Side-chain replacements in an antibody Fv against a HicB-like antitoxin

The target, a HicB-like antitoxin domain protein from the Terrabacteria group: MKYAVVYERTPNNYCAYAPDLPGCISTGKTWDDVREMIQEAITFHLEDMAENGEPVLLPRMSVGDAMAYHVESLSQAGEDIPDLETTFGTVEVEVATATSTAAPA

The starting Fv, with heavy and light chains each numbered sequentially: VH: QVHLVQSGSELKKPGASVKVSCKASGYTFTRQYIKWVRQAPGQGLEWMGWINTGDGNTAYAQGFTGRFVFSLDTSVDTAFLEISSLKTEDTGIYYCATRGRSRRGGSSYNFGKDRVWGRGTLVTVSS VL: QSVLTQPPSASGTPGQSVNISCSGSSSLMGGVYIYWYQQLPGTAPKLLIYRNKNRPSGVPDRFSGSKSDTSASLAISGLRSEDEADYYCATVIPRQARDLFGGGTKLTVL

All structures and binding outcomes here were computed, not measured. The target offered a strand carrying I25 and T27, a helical face with M37, F44 and D48, and a stretch from Y69 to I81, with many acidic residues throughout. Each mutant was compared with the template, the best design up to that point.

The first mutant was heavy Y109F, in CDR-H3, where the tyrosine's backbone hydrogen-bonded to that of target I25. It made predicted binding no different. Phenylalanine kept the bond, which needs no side-chain hydroxyl.

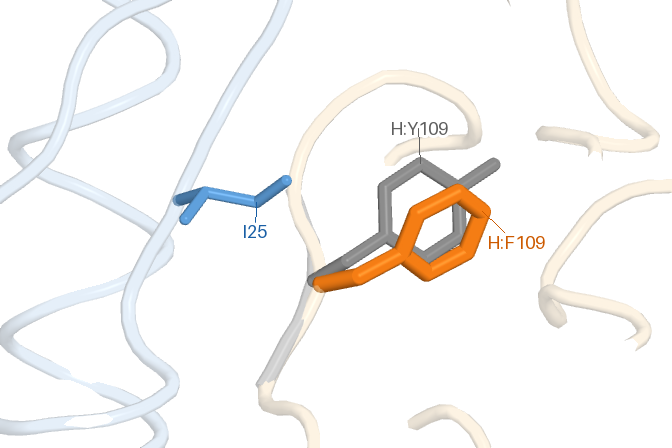
Heavy Y109F beside target I25, with the old side chain gray, the new one orange and the target blue. Throughout, dashed lines are the polar contacts of just the one model drawn; the text goes by what most predictions agree on, which may be fewer bonds.

Next came heavy N57Q with light R51K/L100W. N57 had hydrogen-bonded to target N13 and T27, R51 had formed salt bridges with target D48 and E54, and L100 had grazed target A77. The modelled complex was greatly destabilized. Lysine kept both bridges and tryptophan remained peripheral, but the longer glutamine lost its hydrogen bonds and lay against target K29, making it the likeliest cause.

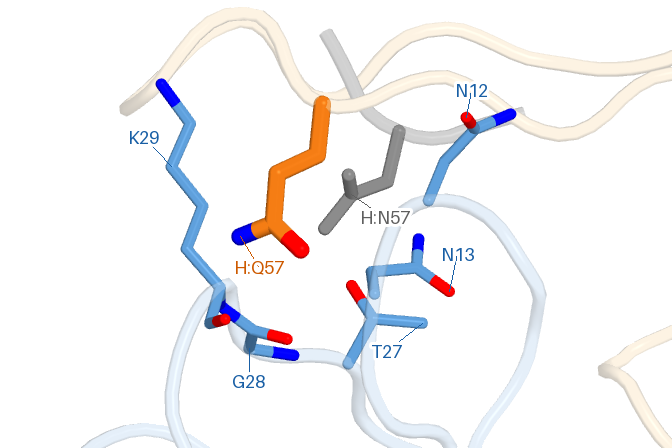
Heavy N57Q with target N13, T27 and K29.

Heavy T58S shortened a CDR-H2 residue that only brushed target N13. Predicted binding paralleled the template's. Serine made no lasting contact, and apparently little had been at stake.

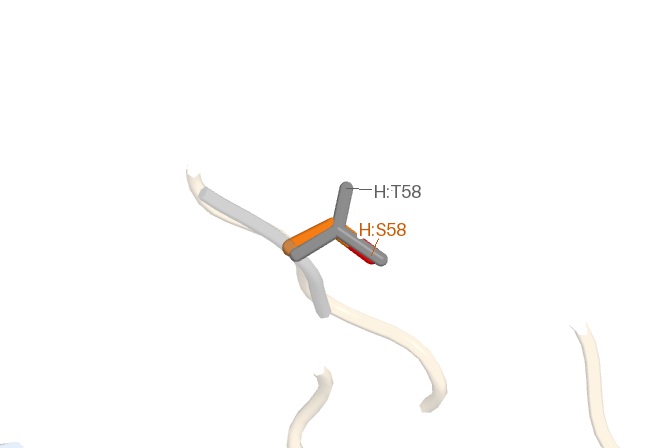
Heavy T58S, with no target residue near enough to draw.

In heavy S107T/F111Y, S107 had skimmed the target, while F111 had packed against target G23 and I25 and bonded backbone to backbone with G23. Computed binding was essentially unchanged. Threonine lost touch and tyrosine only grazed G23, so those contacts seemed dispensable or compensated.

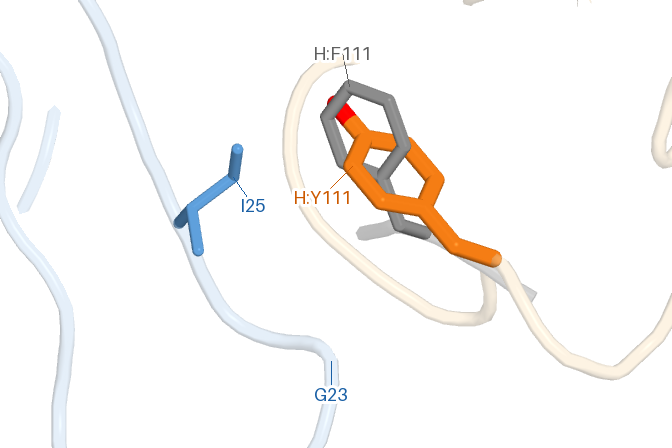
Heavy F111Y with target G23 and I25.

Light I93L altered a CDR-L3 residue resting on target A77. It left the modelled complex about as stable. Leucine, similarly sized and nonpolar, covered the same alanine.

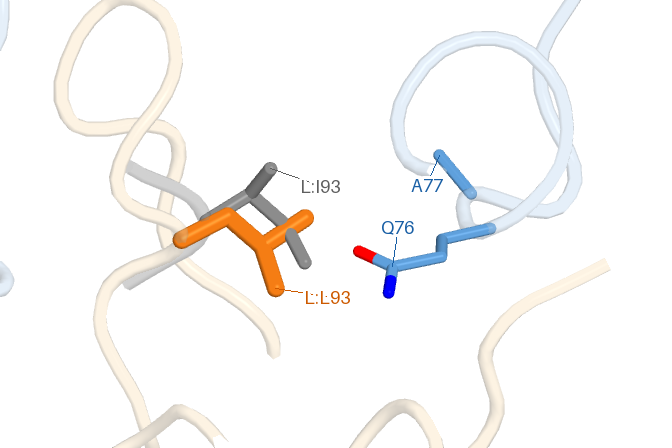
Light I93L with target Q76 and A77.

Heavy D55Y replaced a CDR-H2 aspartate hydrogen-bonded to target T27. The mutant was predicted to outperform the template and took its place. Tyrosine packed against target G28, D33 and M37, its backbone bonded to target K29, and heavy Y33 gained hydrogen bonds to T27. Covering this surface with a ring, while removing a negative charge near D33, probably helped.

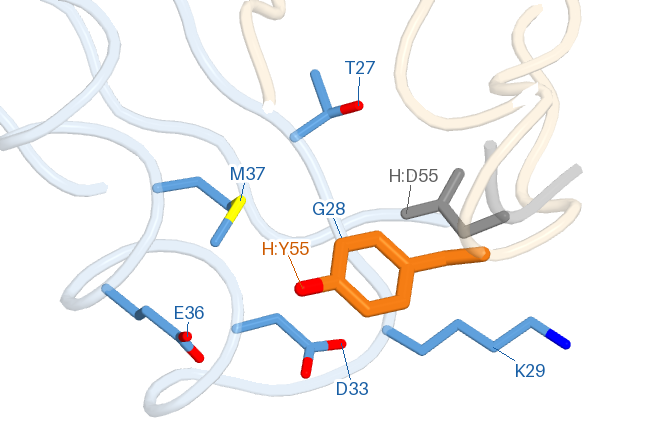
Heavy D55Y with target T27, G28, K29, D33 and M37.

Light N54Y changed a CDR-L2 residue that hydrogen-bonded to and lay against target E54. It made no real difference to predicted binding. The ring kept the packing without the bond, suggesting that the bond was worth little.

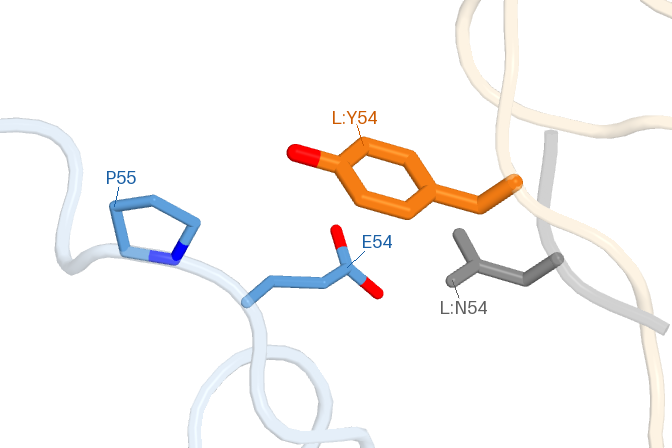
Light N54Y with target E54 and P55.

Heavy Y55H came with light R51Y/R98N. Y55 had covered target D33 and M37, R51 had bridged target D48 and E54, and R98 had lightly touched the loop around target E79. The computed complex became far less stable. Histidine barely reached M37, Y51 exchanged its bridges for packing on target M49 and E54, and N98 lost contact. Several hydrogen bonds to target T27 also vanished, so the blame could not be apportioned.

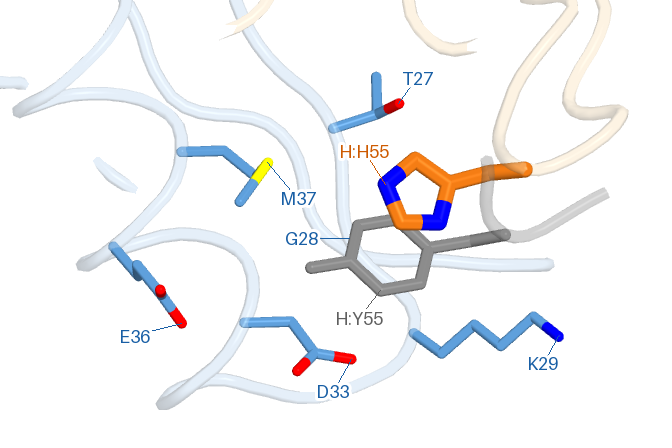
Heavy Y55H with target T27, D33 and M37.

Heavy W50L replaced a tryptophan lying against target T27. Predicted binding fell short of the template's. Leucine made no steady contact, probably because it lacked the indole's reach.

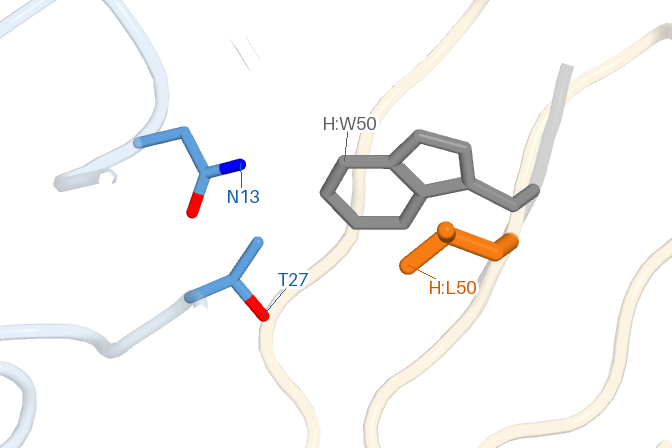
Heavy W50L with target N13 and T27.

Light G31R/P94E changed a CDR-L1 glycine that grazed target P22 and Y69 and a CDR-L3 proline resting on target Y17. The pair made predicted binding stronger and entered the template. Arginine formed a salt bridge with target E72, bonded to the Y69 backbone and packed along Y69 and S73. Glutamate hydrogen-bonded to Y69 and packed against it, Y17 and target I25. Both longer side chains plausibly helped by engaging Y69, though neither was tested alone.

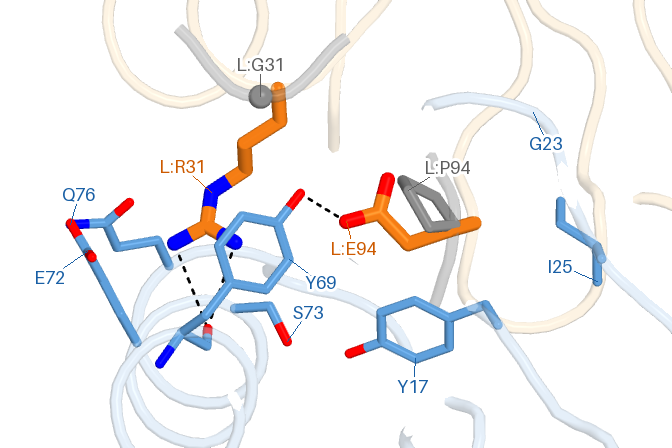
Light G31R/P94E with target Y17, I25, Y69, E72 and S73.

Heavy Y33G/G106Y was combined with light N54P. Y33 had hydrogen-bonded to the side chain and backbone of target T27, G106 had brushed target E40, and N54 had bonded to target E54. The modelled complex was destabilized. Y106 reached target F44 and proline kept only packing on E54, while G33 lost T27 entirely. Since light N54Y had shed its bond harmlessly, the loss at T27 seemed the likelier cause.

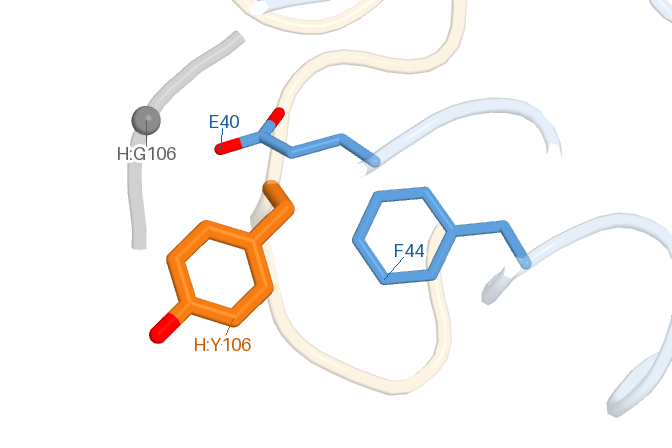
Heavy G106Y with target E40 and F44, the old binder overlaid on the new pose.

Heavy Y109F was tried again, with the tyrosine now resting on target M37. Predicted binding matched the template's. Phenylalanine only grazed target I25, and the hydroxyl again appeared unnecessary.

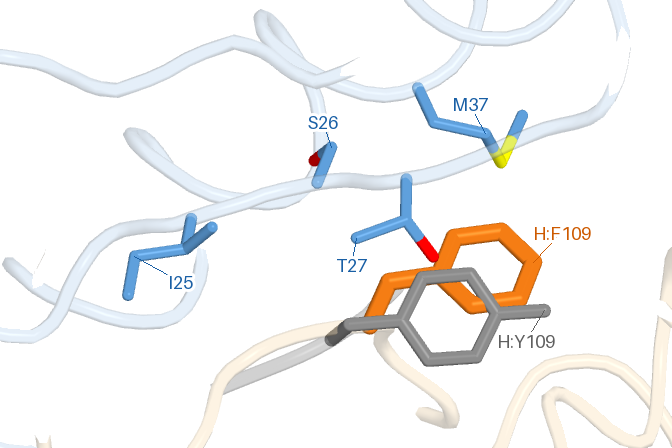
Heavy Y109F with target I25, T27 and M37.

Heavy R103L with light R51M replaced two arginines, the first paired with target E47 and the second with target D48 and E54. This made computed binding weaker. Leucine lost contact and methionine settled on target M49. Neutral side chains probably suited this acidic patch less well, even though light K53 picked up a bridge to E54.

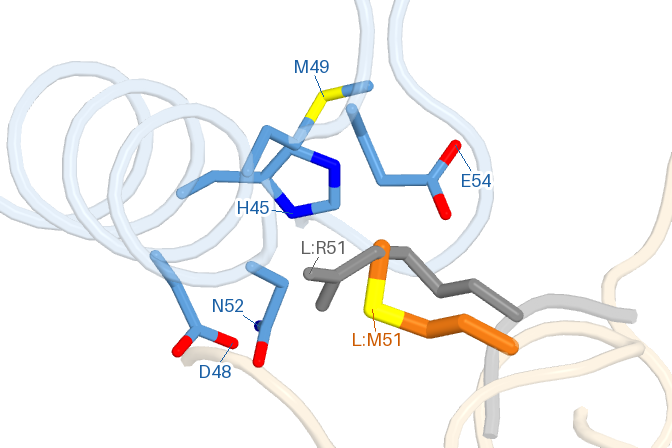
Light R51M with target D48, M49 and E54.

Light R51M returned alongside heavy G106S/F111S. R51 had held its two bridges, G106 had brushed target E40, and F111 had bonded to the target G23 backbone and packed against target I25. The predicted complex was severely destabilized. M51 again lay on target M49, S106 grazed target F44, and S111 lost contact, while CDR-H2 lost hydrogen bonds to target N13 and T27. Losing both the charge and the ring may have unsettled the wider interface.

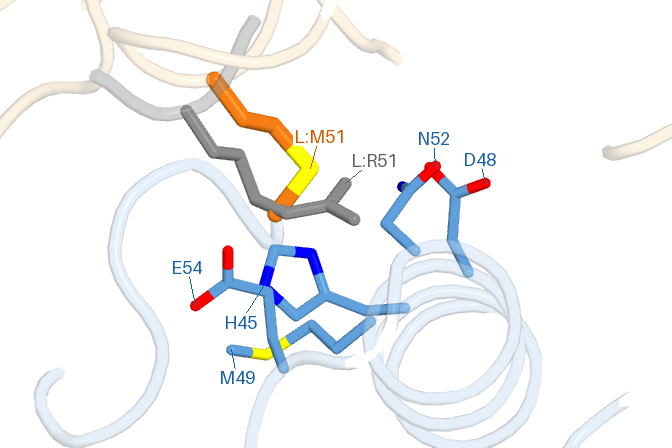
Light R51M with target H45, D48, M49 and E54.

Heavy S108R was joined by light Y33S/R95H. S108 had skimmed target E40 and F44, Y33 had rested on target P22, and R95 had bridged target E8 and contacted L74 and the I81 backbone. Modelled binding paralleled the template's. R108 and S33 made only glancing contacts, but histidine hydrogen-bonded to target E8 and S73 and nestled among Y17, H70, L74 and I81, perhaps offsetting the lost bridge.

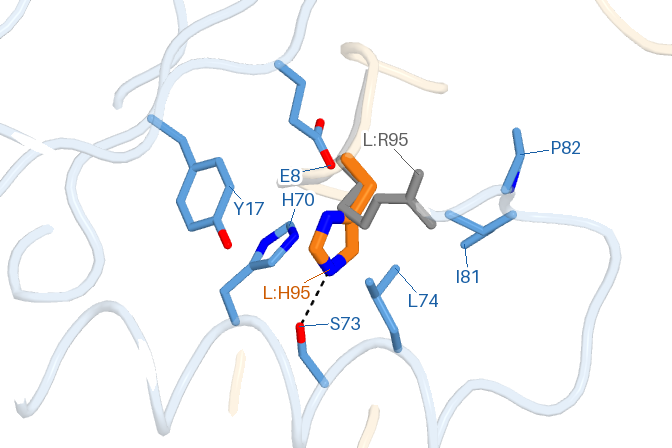
Light R95H with target E8, Y17, H70, S73, L74 and I81.

Heavy R99D/R103G came with light I93R. The arginines had paired with target D48 and E47 respectively, and I93 now only brushed target I25. The set made predicted binding stronger and became the template. D99 and G103 made no steady contact, while R93 bonded to the target G78 backbone and light R95 gained a bond to that of E79. A firmer hold on this loop may have outweighed the lost bridges. Giving up R103 here also pointed to light R51M as the liability in their earlier pairing.

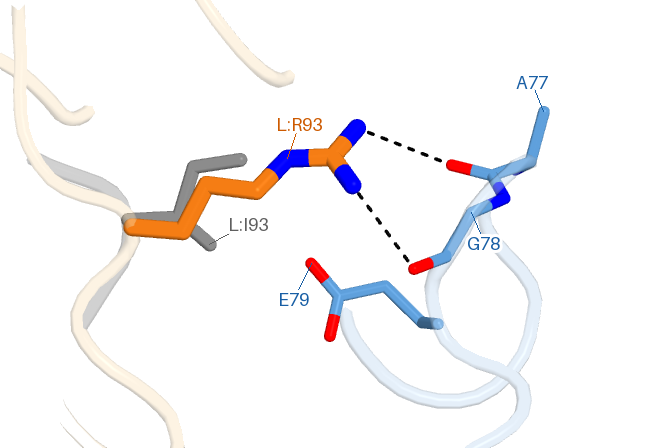
Light I93R with target A77, G78 and E79.

Heavy Y55S removed the ring covering target D33 and M37. It destabilized the modelled complex. Serine kept the backbone bond to target K29 but lost the packing, suggesting that the ring itself mattered.

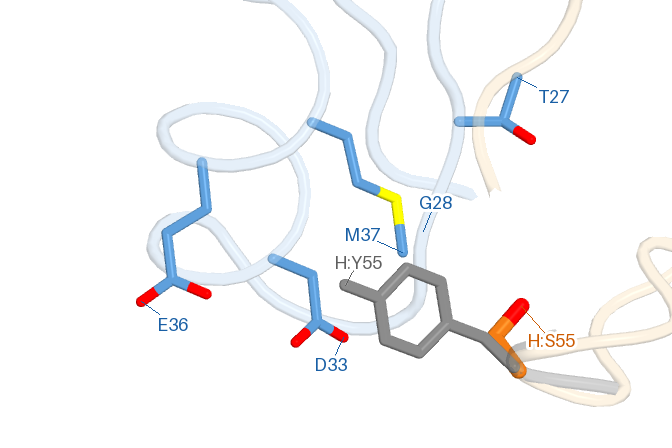
Heavy Y55S with target T27, D33 and M37.

The best design carried heavy D55Y/R99D/R103G and light G31R/I93R/P94E, and was confidently modelled and predicted to bind far better than the start: VH: QVHLVQSGSELKKPGASVKVSCKASGYTFTRQYIKWVRQAPGQGLEWMGWINTGYGNTAYAQGFTGRFVFSLDTSVDTAFLEISSLKTEDTGIYYCATDGRSGRGGSSYNFGKDRVWGRGTLVTVSS VL: QSVLTQPPSASGTPGQSVNISCSGSSSLMGRVYIYWYQQLPGTAPKLLIYRNKNRPSGVPDRFSGSKSDTSASLAISGLRSEDEADYYCATVRERQARDLFGGGTKLTVL

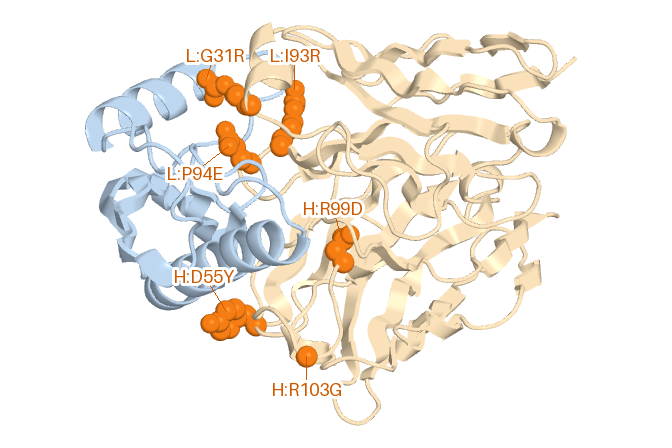
The final complex, with the target pale blue, the binder pale orange and the replaced side chains as orange spheres.

The predictions favored a close fit around target T27, with tyrosine at heavy 55 covering target D33 and M37 and tryptophan at heavy 50 against T27 itself. Smaller side chains at either position did worse. Hydrogen bonds from heavy Y33 and N57 also appeared worth keeping, though that evidence came from combined replacements.

On the light chain, the predictions favored arginine at 31 with glutamate at 94 around target Y69 and E72, and, as part of a set, arginine at 93 by target G78. Light R51, facing target D48 and E54, was best left alone: every mutant that changed it did worse, even with lysine, although it was never changed singly. Serine at heavy 111 was similarly suspect. Conservative replacements at heavy 58 and 109 achieved little, and the salt bridges from heavy 99 and 103 could be given up, so positive charge on this acidic target seemed useful only where well placed.